The binder covers a mostly helical surface, with an adjoining strand and loop region, on the DprA winged helix domain-containing protein of a Spirochaetales bacterium. The surface mixes aliphatic and aromatic side chains with charged ones, many of them acidic. The binder is an 89-residue minibinder that faces it with both of its helices and one strand.

Target sequence: MELSGTSFPLGSKEARQAVRLVKILKGAKLTTGALGLALECDEATLLPQLIDLELNGVVEYKKGEGWQLRQELSC

Starting binder sequence: MKVLHQDTETLEEDGNTVELTIKLDDKGTLILEIYFNGKKTTMSLYELERKTKLSKELMDEIRDVLHDKYKKPIRLIRERNKEEKKKNQ

In silico complex, binder last:
Amino acid sequence: MELSGTSFPLGSKEARQAVRLVKILKGAKLTTGALGLALECDEATLLPQLIDLELNGVVEYKKGEGWQLRQELSC
Amino acid sequence: MKVLHQDTETLEEDGNTVELTIKLDDKGTLILEIYFNGKKTTMSLYELERKTKLSKELMDEIRDVLHDKYKKPIRLIRERNKEEKKKNQ
């Protein structure tokens, strides 16, 4: 896992949201919509955040299943 | 806000019409405007699926449009903006 590879400033809102997303996805697979409900955040706001995390190798999207933490070996 | 990319998709099922306008701005922010049977809604896609009779198949198609069409443009804009910020420091 490469959380240290993110470009988020320490203590920023983006860094805190990334931590929340990682925590909620621990051991789980959730759609963008389910994450929106759980985090009380609009899907349109979450998708770019999730894509930033995907770009940094933290999460991955599986079509038909949703978002999950990237486990180096995936799924 | 400067809109760099915009699409409008119209999906129909069993007499229901979902009009989806997807806007991507120069900061890599995605703005989603949903009209259900001609009426603008503030529901998320998850709420729309739970509160309407739309099939899972249709809702998955909507999500595929978002993910397949916009994932790469969002990534490119955000990568470019990070590079620009470093250069202007």

All structures and changes in binding described here are computational predictions, and none has been checked by measurement. Each candidate is built from and compared with the best design so far, called the template, and replaces it only if predicted to bind better. Substitutions always refer to the binder.

R63M, in the second helix, is predicted to leave binding essentially unchanged. The arginine forms a salt bridge with target E43, whereas methionine lies against target T32, E43 and L47. The binder also shifts, bringing its L66 onto target L47 while its I74 leaves that residue. New nonpolar contact may offset the lost charge pair, and the starting design remains the template.

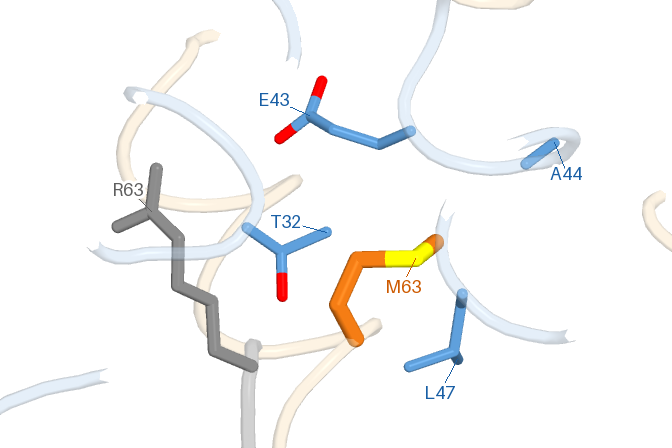
R63M beside target T32, E43, A44 and L47, with the old side chain in gray, the new one in orange and target residues in blue. Dashes in these pictures mark polar contacts in a single prediction; only those that persist from model to model count as bonds in the text.

Together, R50Q in the first helix and L66R and E79V in the second are predicted to weaken binding greatly. In the template, R50 grazes target L37, L66 grazes target L47, and E79 rests on target L55. The candidate cannot be placed reliably on the target, so its contacts are unknown. A charge beside the nonpolar L47 is a plausible liability, but the effects of the substitutions cannot be separated.

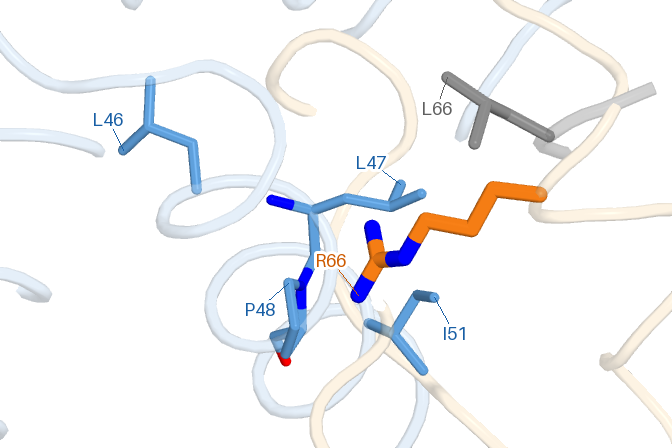
L66R near target L46, L47, P48 and I51, with the candidate laid onto the template's pose.

A large predicted gain in binding follows from D64W, in the second helix. Aspartate only brushes target K63, while tryptophan packs against both K63 and Y61, probably because its broad ring suits an aromatic neighbor and the aliphatic stem of a lysine. The binder repositions as well: its E61 replaces its D68 as the salt-bridge partner of target K63, its H67 gains a hydrogen bond to target E54 as its K71 loses a salt bridge there, and its Y70 reaches target L47. This candidate becomes the template.

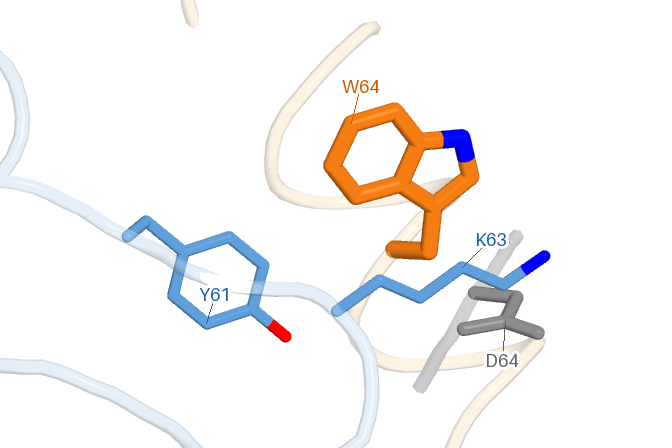
D64W beside target Y61 and K63.

I74V, further along the same helix, is predicted to strengthen binding. Both side chains pack against target P48, I51 and D52, so the contacts alone do not explain the gain. Valine keeps the β-branched shape with one carbon fewer and may sit more comfortably between the two helices. V74 is carried forward alongside W64.

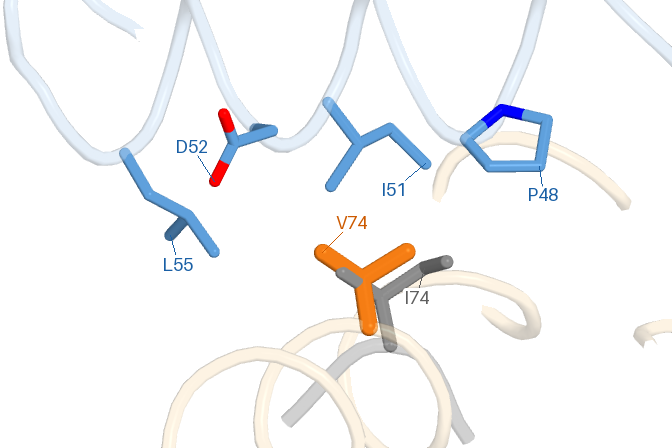
I74V among target P48, I51, D52 and L55.

Reversing a charge in the second strand with E19K makes no appreciable difference to predicted binding. Neither side chain keeps contact with the target, and the substitution is not retained.

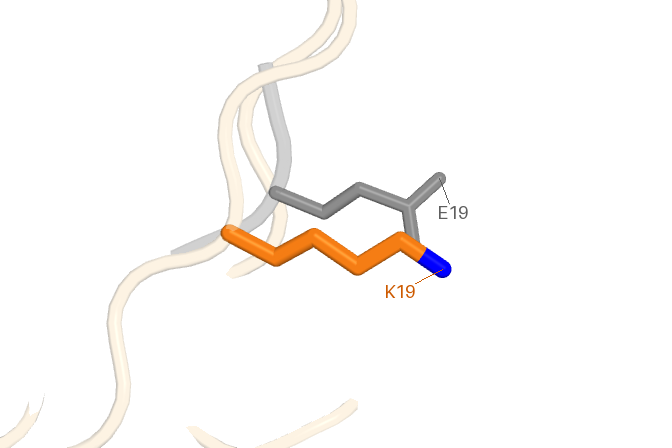
E19K, with no target residue close enough to be drawn.

H67Y, in the second helix, is predicted to weaken binding. Tyrosine has the same partners as histidine, packing against target I51, E54, Y61 and W67 and hydrogen bonding to E54. The losses lie further along the helix, where binder V74 leaves target D52 and binder R78 loses its hydrogen bond to the D52 backbone. In this template, the larger ring may be accommodated at the expense of the helix's fit elsewhere. Histidine stays.

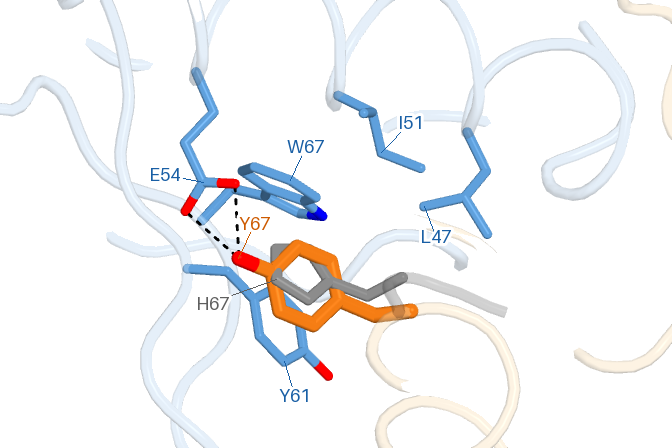
H67Y amid target L47, I51, E54, Y61 and W67.

With S44P, in the loop before the first helix, predicted binding holds steady. Serine scarcely reaches target D42, whereas proline packs against it. Nearby, binder Y46 gains contact with target G33 and G36 and a backbone hydrogen bond to E43. These additions bring no clear benefit, and the template is unchanged.

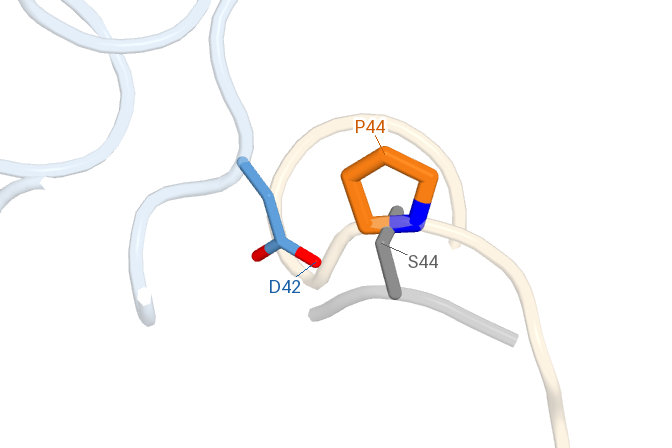
S44P next to target D42.

V74L is predicted to weaken binding sharply. Leucine still touches target P48 and I51 but loses valine's contact with D52. Binder Y70 also leaves target L47, and binder R78 loses its hydrogen bond to the D52 backbone. Although binder K71 gains a salt bridge with target E54 and contact with L55, this evidently does not compensate. Leucine branches further from the backbone than valine or isoleucine, which may disturb the seating of the helix.

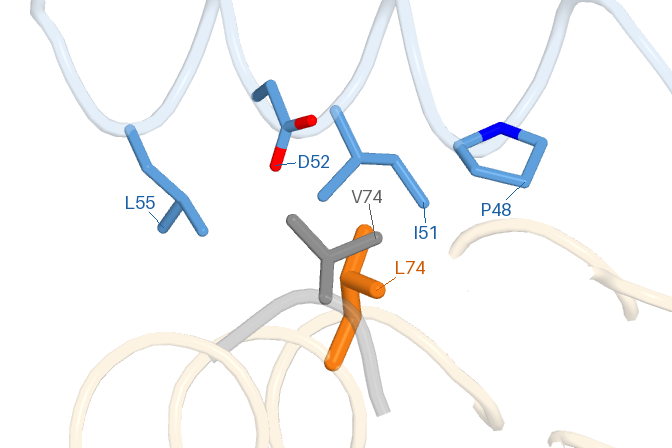
V74L among target P48, I51, D52 and L55.

A large predicted loss also accompanies H67V. Of histidine's partners on the target, valine keeps only Y61, giving up I51, W67 and the hydrogen-bonded E54. Binder L32, D60 and R78 lose interactions too. A short, nonpolar side chain appears unable to span this site or satisfy its acidic edge.

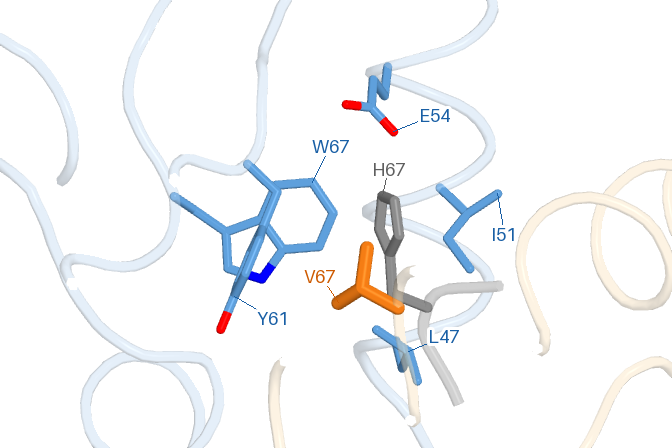
H67V amid target L47, I51, E54, Y61 and W67.

The combination of S44P, W64D and H67Y is predicted to strengthen binding. Proline again packs against target D42, and binder Y46 gains contact with target G36 and E43, including the backbone hydrogen bond. The restored D64 gives up tryptophan's packing on target Y61 but hydrogen bonds to that residue and to the backbone of target G64, while still touching K63. Y67 keeps histidine's partners. Binder D60, E61 and V74 each lose an interaction.

On their own, S44P is neutral and H67Y unfavorable, and W64D undoes an earlier gain, so the effects are not additive. One possibility is that tyrosine fits better with a small residue at binder position 64, a helical turn away, since both reach target Y61. No single substitution can be credited, and the new template carries P44, D64, Y67 and V74.

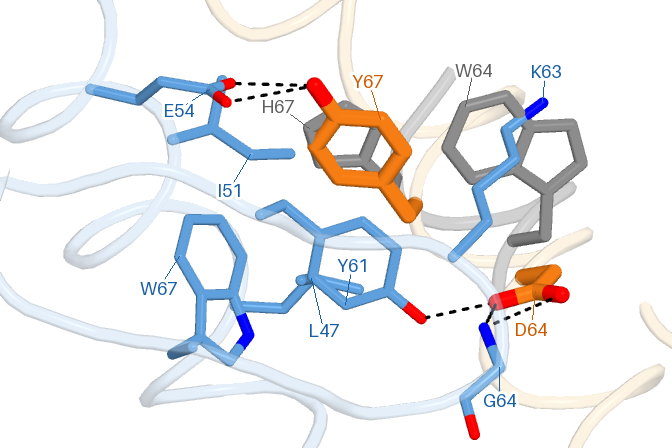
H67Y and W64D beside target I51, E54, Y61, K63, G64 and W67.

K72E has no clear effect on predicted binding and is not kept. Although the position lies in the second helix, neither lysine nor glutamate makes lasting contact with the target.

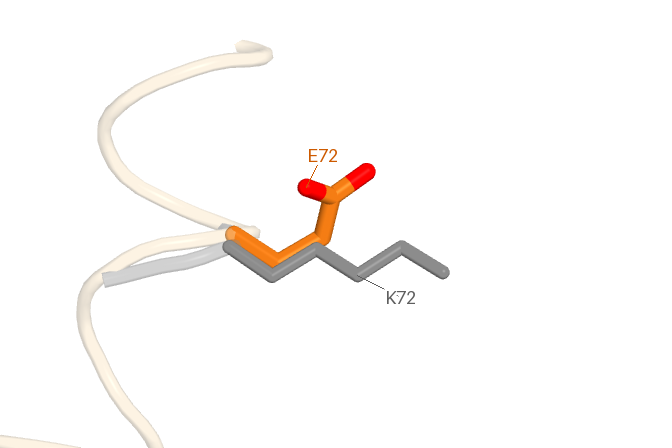
K72E, with no target residue near enough to be shown.

Y67D is predicted to weaken binding severely. It removes the ring that packs against target I51, E54, Y61 and W67, together with the hydrogen-bond donor for E54. No dependable bound arrangement emerges, but a short carboxylate would be expected to fill this largely nonpolar site poorly and to repel the glutamate.

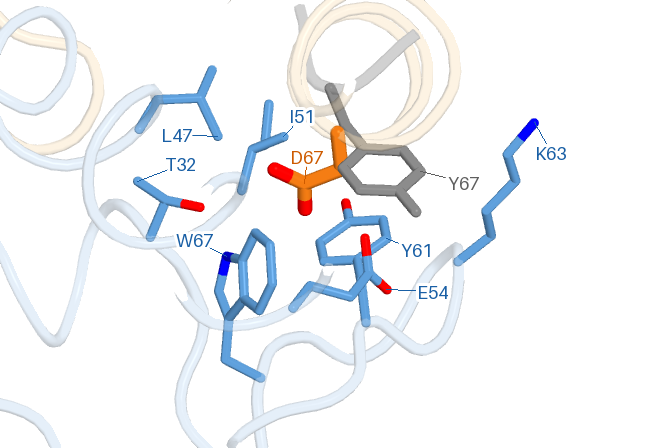
Y67D near target I51, E54, Y61 and W67, with the candidate superimposed on the template's pose.

Predicted binding falls steeply with T29S, L45E and Y67Q, and again the binder's placement is uncertain. In the template, T29 in the third strand has no stable target contact, L45 in the first helix rests on target E43, and Y67 occupies the site beside target Y61 and W67. Losing the ring and placing an acid next to E43 could each be costly, but this candidate does not distinguish them.

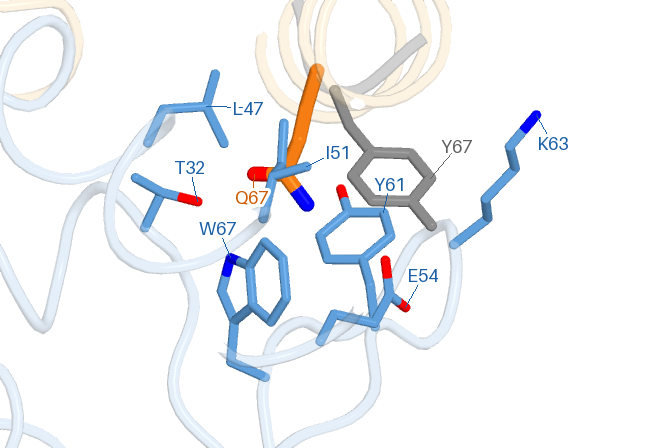
Y67Q near target I51, E54, Y61 and W67, with the candidate overlaid on the template's pose.

The conservative K71R, in the second helix, is predicted to be neutral. Arginine keeps the positive charge and turns lysine's glancing contact with target I51 into fuller packing. That appears too small a change to matter, and lysine remains.

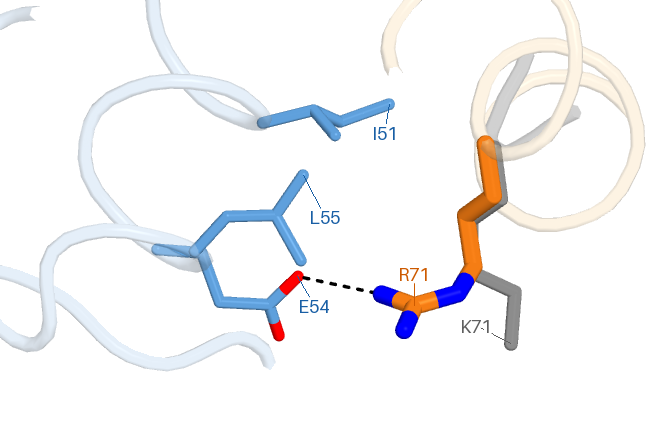
K71R beside target I51, E54 and L55.

V74W is predicted to weaken binding. Valine sits on target P48 and I51, while tryptophan leaves P48 and spreads over I51, D52 and L55. Binder R78 loses both its contact with target L55 and its hydrogen bond to the D52 backbone, suggesting that the ring crowds it. Binder L30 and D60 gain contacts, and L32 loses its hold on target A44. Size alone does not explain this position, since leucine costs more than tryptophan, albeit in a different template.

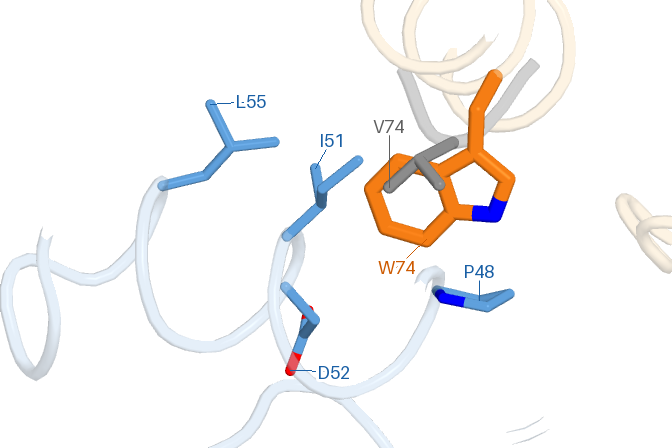
V74W among target P48, I51, D52 and L55.

Shortening a side chain later in the second helix with R78A also weakens predicted binding. Arginine forms a salt bridge with target D52, hydrogen bonds to the D52 backbone and to N56, and packs against L55. Alanine only skims target S7, D52 and L55. The site seems to need the combination of a long aliphatic stem and a charged, hydrogen-bonding tip.

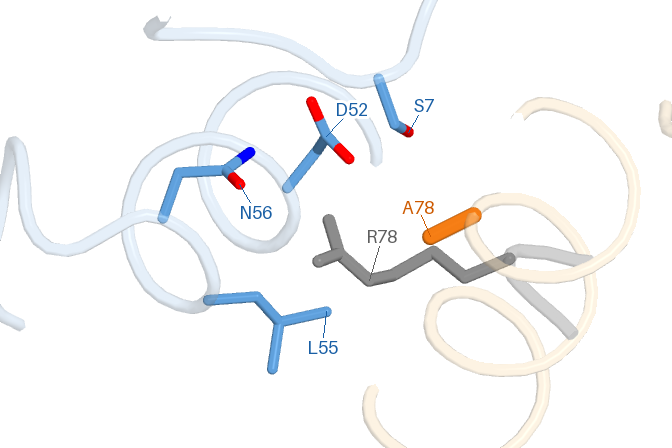
R78A near target S7, D52, L55 and N56.

I22V, in the second strand, leaves predicted binding about where it is. Neither residue engages the target consistently, and isoleucine is kept.

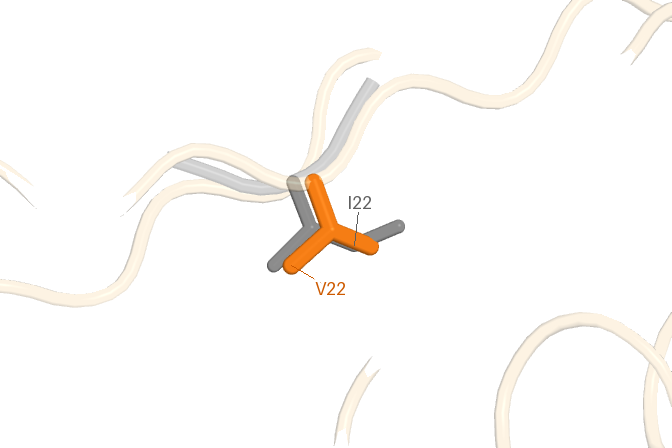
I22V, with no target residue within drawing range.

The loop substitution K27N is likewise predicted to have little effect. The position makes no persistent target contact with or without its charge, and the template stands.

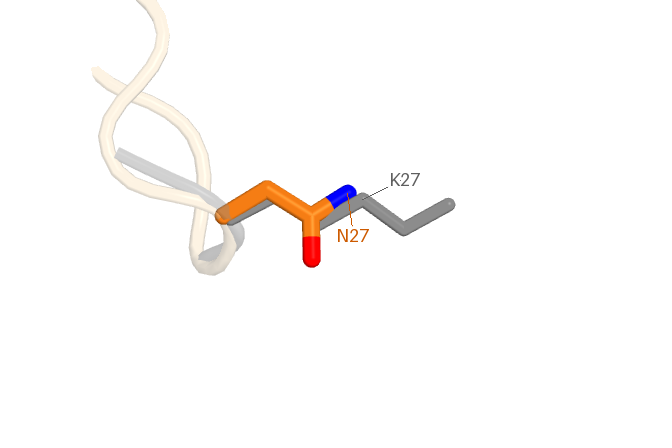
K27N, with no target residue close enough to appear.

L45E, R80H and N81M together are predicted to weaken binding greatly. Where leucine packs against target E43, glutamate contacts target G33 and hydrogen bonds to the G33 backbone, with a further backbone hydrogen bond to E43. The binder shifts, its Y46 loses its interactions with target E43, and its R63 loses the salt bridge to that residue. In the second helix, position 80 stays clear of the target, while M81 newly brushes target F8 and P9. Repulsion between binder E45 and target E43 is a reasonable inference, although L45E is never tested alone.

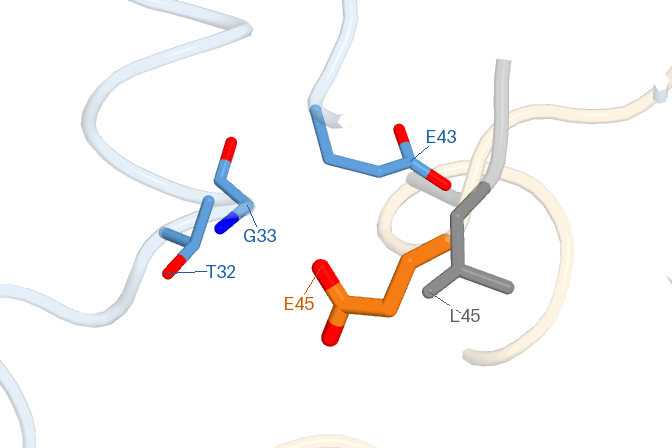
L45E beside target T32, G33 and E43.

The best design overall is the template produced by S44P, W64D and H67Y. It differs from the starting binder by S44P, H67Y and I74V, with position 64 back at its original aspartate. Its interface is modelled with confidence, and it is predicted to bind far more strongly than the starting design.

Final binder sequence: MKVLHQDTETLEEDGNTVELTIKLDDKGTLILEIYFNGKKTTMPLYELERKTKLSKELMDEIRDVLYDKYKKPVRLIRERNKEEKKKNQ

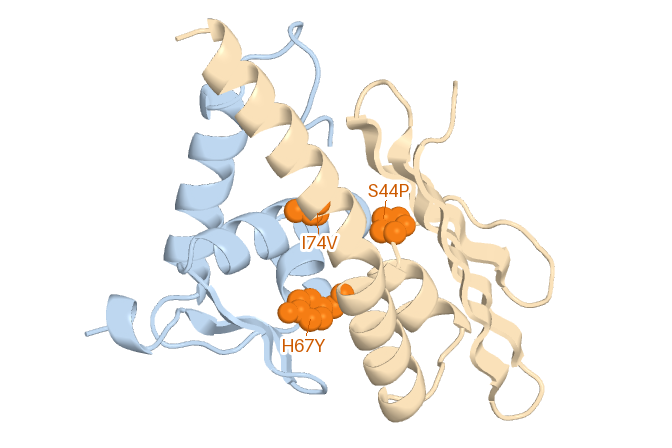
The whole final complex, with the target in pale blue, the binder in pale orange and the side chains that differ from the start as orange spheres.

For this target, the predictions favor an interface carried by the binder's second helix. Position 67 needs a ring that can span target I51, Y61 and W67 and hydrogen bond to E54, and valine and aspartate are poor replacements. The preferred ring depends on context: histidine with W64, or tyrosine with D64 and P44. Position 74 favors compact, β-branched valine against target P48 and I51, ahead of isoleucine, leucine or tryptophan. Position 78 favors arginine reaching target D52, L55 and N56, and every candidate seen to lose its hydrogen bond to the D52 backbone is predicted to bind more weakly.

Binder Y70 adds packing on target L47, P48 and I51, while P44, L45 and Y46 cover the region around target D42 and E43. Binder position 63 accepts either arginine or methionine, and the changes tried at positions 19, 22, 27, 71 and 72 matter little. The predictions argue against small or acidic residues at position 67, bulk at 74 and truncation at 78, and, less certainly, against an acid at 45 beside target E43.